# Mutating a nanobody against a phospholipase D-like protein

The target is a phospholipase D-like domain-containing protein from Bacteroidota.

Target sequence: MAKFLNTTGVSYHLEELIKNTKDKLILISPYLQFTDRIKEHLTNLNIQKKDIRIVYRENKLHFEENNWLESQIGIRTSLCKNLHAKCYINENEAIITSMNLYEFSQQNNNEMGVYISKAL

Starting nanobody, numbered sequentially along the chain: QVQLVESGGGLVQAGGSLRLSCTASGYISSFIQVAWYRQAPGKERELVAAILLLGDTDYADSVKGRFTISRDNTKNTVSLQMDSLKPEDTAVYYCNAKRVDLREYPLLQFWGQGTQVTVSS

Here is the predicted structure of the unmutated complex.
């Protein structure tokens, strides 16, 4: 099933998608800036040995985010040249959106997305 | 398993137009990003235009206002309309598509074989 999301909807469902990950989480975003809340969720998943993979665009990772990611031994990161897509996926759900991960906490009212879930 | 096929290249006079098409063996709508790249002899392959699954587009500065990328899910194609062509647009043009893969590699890329565009002065 698919559901259209406005900015608030994308922010809410993205956090829930991360929290509800049972096995594998894939975050695809050209720009990365993690809120403390997102870092907490990712840290909890990493401690539980979940498979976390993050794909971002070359030269778009700020120093602070890079240091945090390097401290997360189990999180796998990859660079993708000319990446423009923003997509957040676990084993049951996906969000395709205009919103970069760092914009998760931004007050940008123009973001939108599509939430997709497996039929249960 | 995924094949991308480019078409529409050829020889054209400066100021002329060409339309490139990229067709996928699967659904073009299964890709989160489809793009056109070009490579001139002795140069690195460079991004020309990209279209995202939700319809957002982006262009290299050198082609803005002259080139238009579009997707037609009914025809299962991504096209590049090239207007006001210049000799410096001469290159092999490649279709590139990115798809999420949940197994070993989170983001797979596929390349076409390329189509030659030659712009004579």
């Amino acid at each position: 099933m698919a559901k259209f999301l406005n900015t608030t909807g994308v922010s809410y469902h993205l956090e829930e998608l991360i929290k509800n990950t049972k096995d594998k989480l894939i975050l695809i975003s050209p720009y990365l800036q993690f809120t403390d809340r997102i870092k907490e969720h990712l840290t909890n998943l990493n401690i539980q040995k979940k498979d976390i993979r993050i794909v971002y665009r070359e030269n778009k990772l700020h120093f602070e985010e890079n240091n945090w990611l390097e401290s997360q031994i189990g999180i796998r990161t990859s660079l993708c040249k000319n990446l423009h897509a923003k997509c957040y996926i676990n084993e049951n759900e996906a969000i395709i959106t205009s919103m970069n991960l760092y914009e998760f906490s931004q007050q940008n009212n123009n973001e939108m997305g599509v939430y997709i879930s497996k039929a249960l | 398993q995924v094949q991308l096929v480019e078409s529409g290249g050829g020889l054209v006079q400066a100021g002329g137009s060409l339309r490139l098409s990229c067709t996928a063996s699967g659904y073009i709508s299964s890709f989160i990003q489809v793009a056109w790249y070009r490579q001139a002899p002795g140069k690195e392959r460079e991004l020309v235009a990209a279209i995202l699954l939700l319809g957002d587009t982006d262009y290299a500065d050198s082609v803005k206002g002259r080139f238009t990328i579009s997707r037609d899910n009914t025809k299962n194609t991504v096209s590049l309309q090239m207007d006001s062509l210049k000799p410096e647009d001469t290159a092999v043009y490649y279709c590139n598509a990115k798809r999420v893969d949940l197994r070993e590699y989170p983001l797979l890329q596929f390349w076409g074989q390329g189509t030659q565009v030659t712009v004579s002065s």

All structures and binding changes here are computational predictions, not experimental observations.

## Q to L at position 33

True or false: Q to L at position 33 strengthens binding. False; predicted binding gets much weaker.

In CDR1, Q33 hydrogen-bonds to the backbone of the target loop residues N82, H84 and A85, and rests against H84. The mutant has no reliable pose. Leucine's side chain cannot make hydrogen bonds, which probably leaves that backbone without a partner.

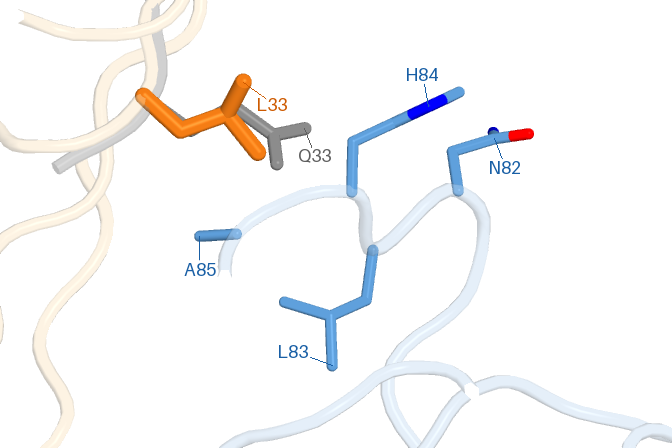
Q to L at position 33, overlaid on the parent's pose near target N82, H84 and A85, with the old side chain gray, the new one orange and target residues blue. Only one of the repeated predictions is pictured each time, with dashes for its possible hydrogen bonds; the text follows the consensus of the predictions, so the two can differ.

## L to Q at position 53

Can you order L to Q at position 53 without worrying about losing binding? No, binding is predicted to drop.

L53, in CDR2, lies against I96 on a target strand. With glutamine, the binder's placement becomes uncertain. A polar amide is plausibly a poorer neighbor for isoleucine.

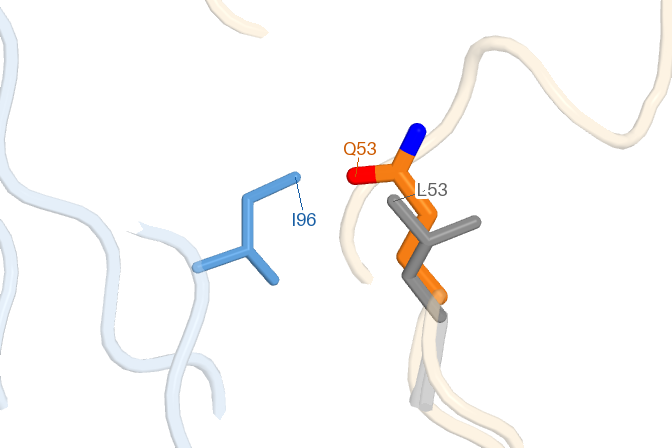
L to Q at position 53, beside target I96.

## L to Y at position 52 and Y to Q at position 105

True or false: with these mutations, the nanobody no longer binds as well as the parent sequence. True, it is predicted to bind far less well.

L52 in CDR2 covers target H84 and A85, while Y105 in CDR3 only grazes target R53. No dependable complex emerges. Tyrosine may be too bulky against the loop, but neither mutation is tested alone.

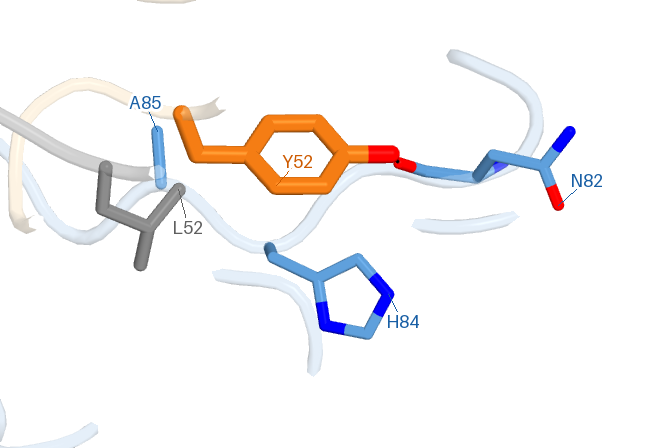
L to Y at position 52, near target N82, H84 and A85.

## L to S at position 107

Judge L to S at position 107: does binding drop? Yes, the prediction falls sharply.

L107 in CDR3 presses on target C80, and the mutant cannot be placed with confidence. Small, polar serine probably leaves this hydrophobic spot uncovered.

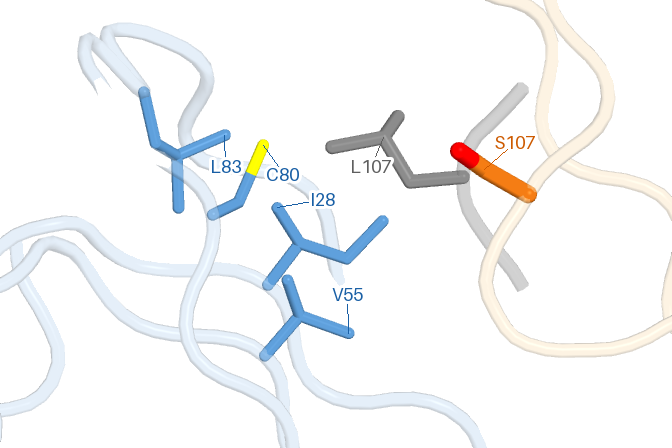
L to S at position 107, near target I28, V55, C80 and L83.

## V to W at position 100

True or false: V to W at position 100 strengthens binding. False; modelled binding is far weaker.

V100 in CDR3 sits against I89 on a target strand. Tryptophan is also hydrophobic, yet yields no trustworthy pose, suggesting too little room for its rings.

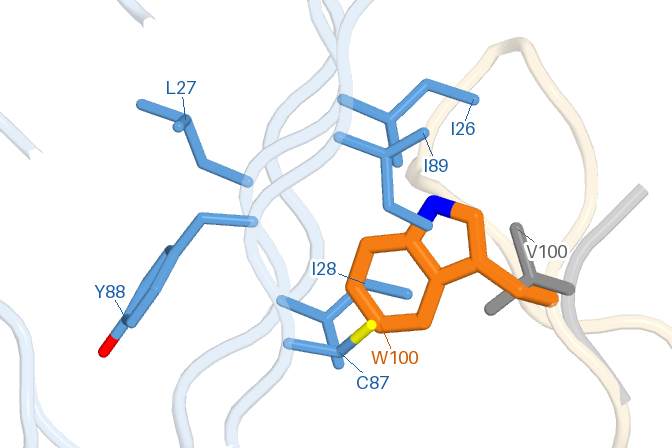
V to W at position 100, overlaid on the parent's pose near target I26, I28, C87 and I89.

## D to E at position 101 and R to G at position 103

Can you order this CDR3 pair without risking binding? Yes, predicted binding holds steady.

Position 101 only brushes target I26 with either acid. R103 hydrogen-bonds through its backbone to target K24, whereas G103 does so to target R53. Binder V100 also gains contact with target I28. The changes appear to rearrange the loop for no net benefit, and the parent sequence stays.

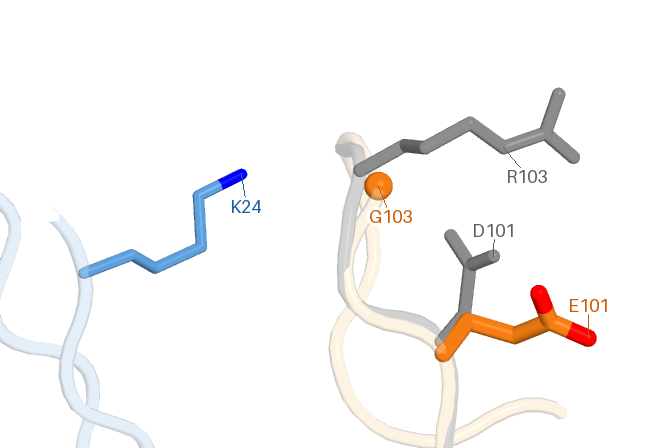
R to G at position 103 and D to E at position 101, with target K24.

## R to G at position 103

True or false: with this mutation alone, the nanobody binds less well than the parent sequence. False; it is expected to bind about as well.

The backbone bond again moves from target K24 to R53. Binder V100 gains target I28, while binder L102 loses target I26. Arginine's side chain seems dispensable, as fits a contact made through the backbone. With no clear gain, R103 stays.

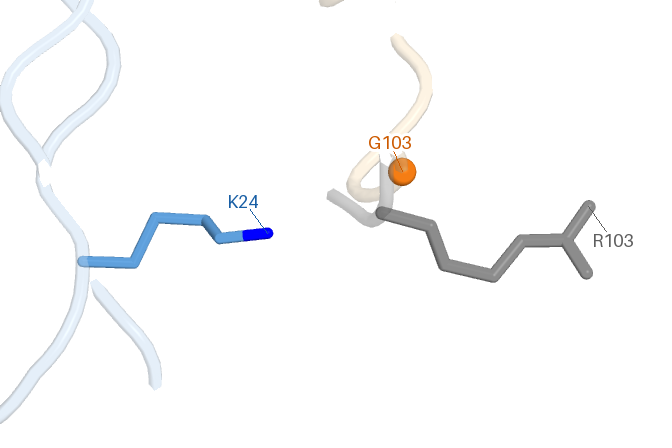
R to G at position 103, beside target K24.

## L to F at position 54

Judge L to F at position 54: does binding drop? Yes, computed binding drops steeply.

L54 in CDR2 nestles against target strand residues I96, T97 and V114. Phenylalanine leaves the pose unresolved, perhaps because its rigid ring cannot fit where leucine does.

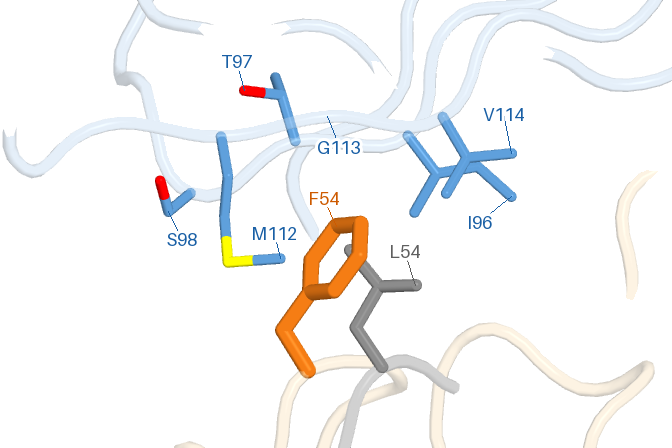
L to F at position 54, near target I96, T97 and V114.

## Q to E at position 33

True or false: Q to E at position 33 strengthens binding. True, predicted binding improves.

Glutamate keeps glutamine's bonds to the backbone of target H84 and A85, gives up the one to N82, and adds one to the H84 side chain, against which it still rests. Binder A50 gains contact with H84, while binder L53 loses target I96. A carboxylate is well suited to accepting bonds from backbone NH groups and histidine, which may explain why it helps where leucine hurts. This mutant becomes the parent sequence.

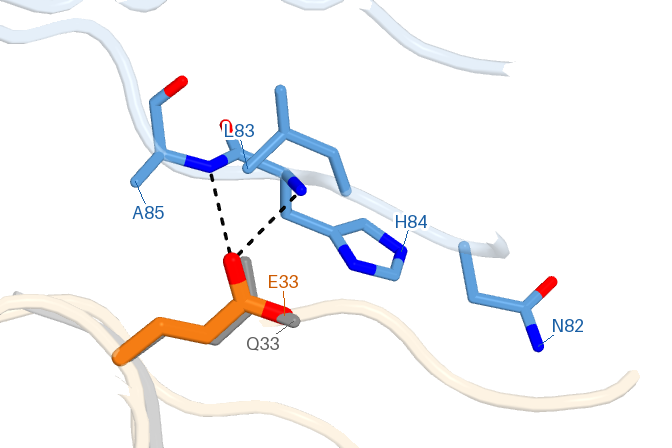
Q to E at position 33, near target N82, H84 and A85.

## K to L at position 98

Can you order K to L at position 98 without fear of losing binding? Yes, binding is predicted to improve.

Both side chains at this CDR3 position touch target C80, so the contacts alone do not explain the gain. Leucine may cover the cysteine without the cost of burying a charge. L98 joins E33 in the parent sequence.

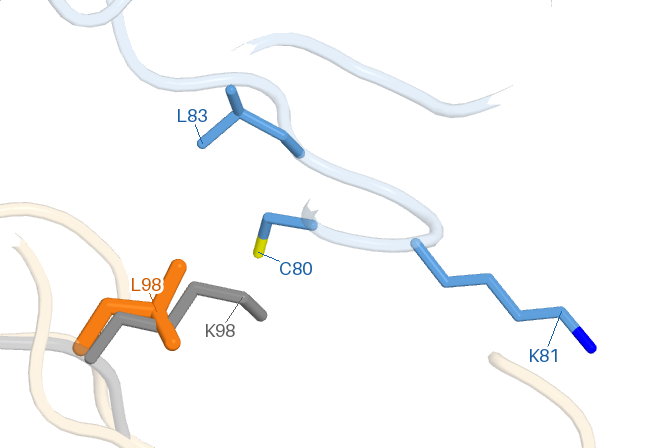
K to L at position 98, near target C80, K81 and L83.

## D to H at position 56

True or false: with D to H at position 56, the nanobody no longer binds as well. True, predicted binding is much poorer.

D56 in CDR2 has only marginal contact with target S98, yet the mutant has no convincing pose. So light a contact does not account for the loss; aspartate might help shape the binder's own loop.

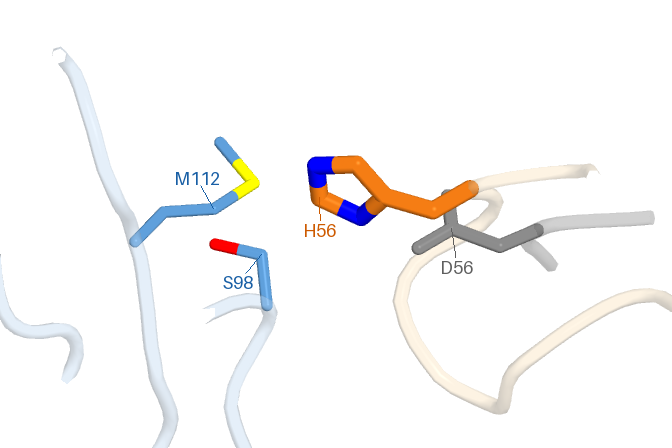
D to H at position 56, near target S98 and M112.

## A to R at position 50 and L to I at position 52

Judge this CDR2 pair: does binding drop? Yes, by a wide margin in the prediction.

Binder A50 touches target H84, and binder L52 covers H84 and A85. The mutant's position on the target is uncertain. Arginine could crowd the histidine, or isoleucine's earlier branching could spoil the fit; the effects cannot be separated.

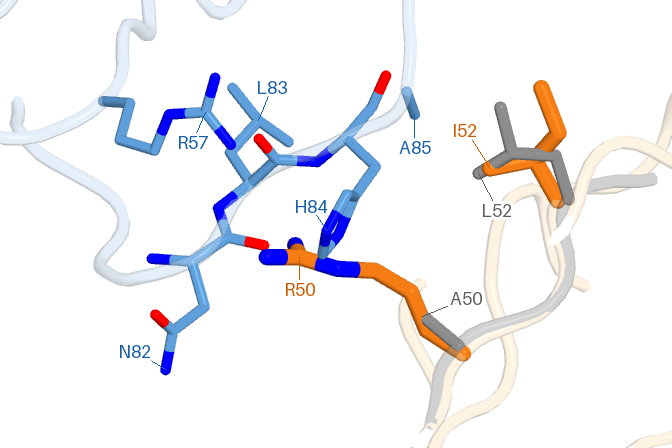
A to R at position 50 and L to I at position 52, overlaid on the parent's pose near target N82, H84 and A85.

## L to I at position 102 and P to F at position 106

True or false: this CDR3 pair strengthens binding. False; predicted binding is essentially unchanged.

L102 touches target I26 and bonds through its backbone to K24, whereas I102 makes no lasting contact. P106 lies against target I26, R53 and V55, but F106 only skims I26 and R53. Binder E104 also loses its backbone bond to R53. Binder Y105 may compensate by settling onto target K24, L25 and I26. Neither mutation is kept.

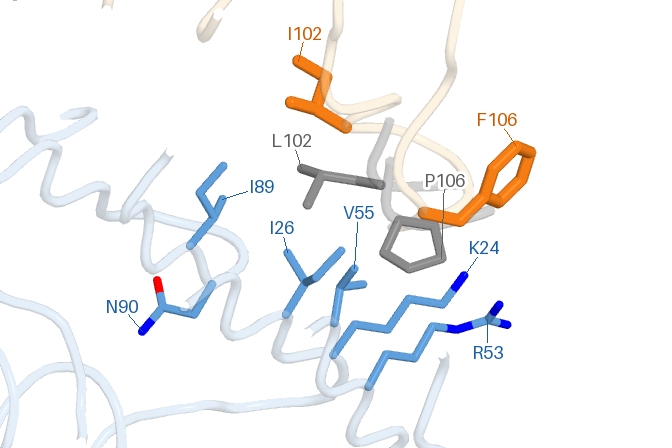
L to I at position 102 and P to F at position 106, near target K24, I26, R53 and V55.

## D to N at position 58 and P to V at position 106

Can you order this pair without worrying about binding? Yes, modelled binding improves.

In CDR2, N58 still rests on target H84 but lacks aspartate's hydrogen bond to it. V106 keeps only target R53 from proline's contacts. Elsewhere, binder I32 gains target I28 and binder Y105 gains K24 and L25, while binder A50 leaves H84 and binder L102 loses K24 and I26.

Replacing proline may let CDR3 settle differently, or removing a charge near binder E33's partner H84 may help. Neither mutation can be credited alone, and both enter the parent sequence.

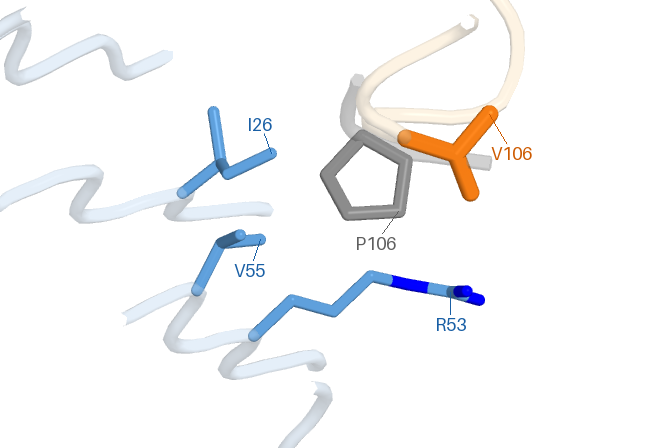
P to V at position 106, near target I26, R53 and V55.

## I to Y at position 32 and L to I at position 98

True or false: with these mutations, the nanobody binds less well than the parent sequence. True, it is predicted to bind far less well.

I32 in CDR1 fits against target I28, A85 and C87, and binder L98 against target C80. No credible pose is found for the mutant. Tyrosine may overfill its site, though isoleucine's different shape could also contribute.

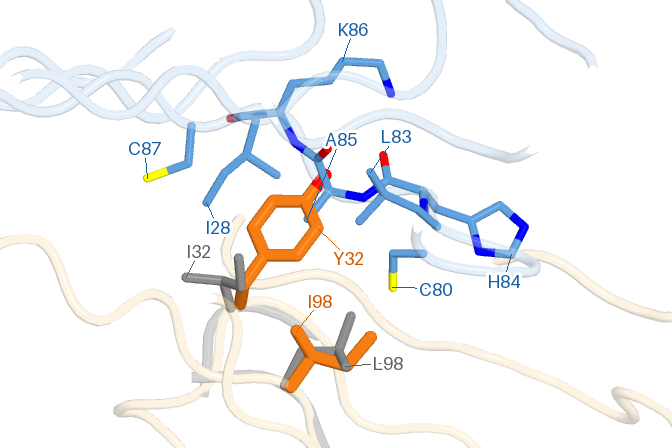
I to Y at position 32 and L to I at position 98, overlaid on the parent's pose near target I28, C80, A85 and C87.

## The best design

The best design carries Q to E at position 33, D to N at position 58, K to L at position 98 and P to V at position 106. It is predicted to bind far better than the start, with a confidently modelled interface.

Final sequence: QVQLVESGGGLVQAGGSLRLSCTASGYISSFIEVAWYRQAPGKERELVAAILLLGDTNYADSVKGRFTISRDNTKNTVSLQMDSLKPEDTAVYYCNALRVDLREYVLLQFWGQGTQVTVSS

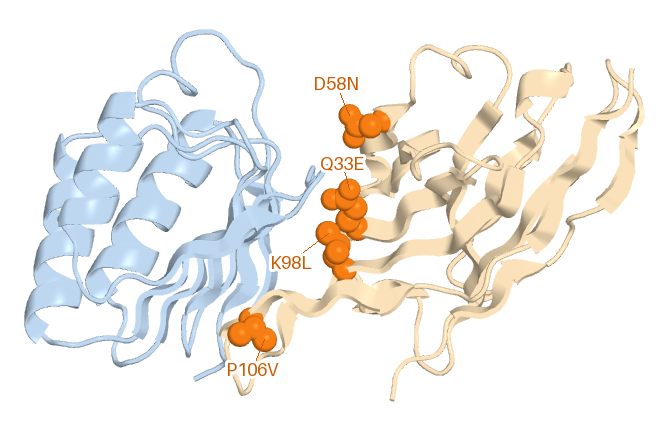
The final complex, with the target pale blue, the binder pale orange and side chains that differ from the start as orange spheres.

## What this target wants

At the target's N82 to A85 loop, the predictions favor a hydrogen-bond acceptor at binder position 33, with glutamate the best tried. Binder L52 and N58 rest on H84, while framework Y37 bonds to N82 and L47 lies against it.

On the target's strands, they favor moderately sized aliphatic side chains: binder I32 on I28 and C87, L54 on I96 and V114, L98 and L107 on C80, and V100 and L102 on I89. Binder Y105 ends up spanning target K24 to I26 and I89, with bonds to the backbone of N90 and E91. Positions 101 to 103 and 106 appear more forgiving.

The predictions disfavor leucine at binder position 33, large aromatics at 54 and 100, polar replacements at 53 and 107, and histidine at 56. Extra bulk at 32, 50 and 52 is also suspect, though tested only alongside other mutations.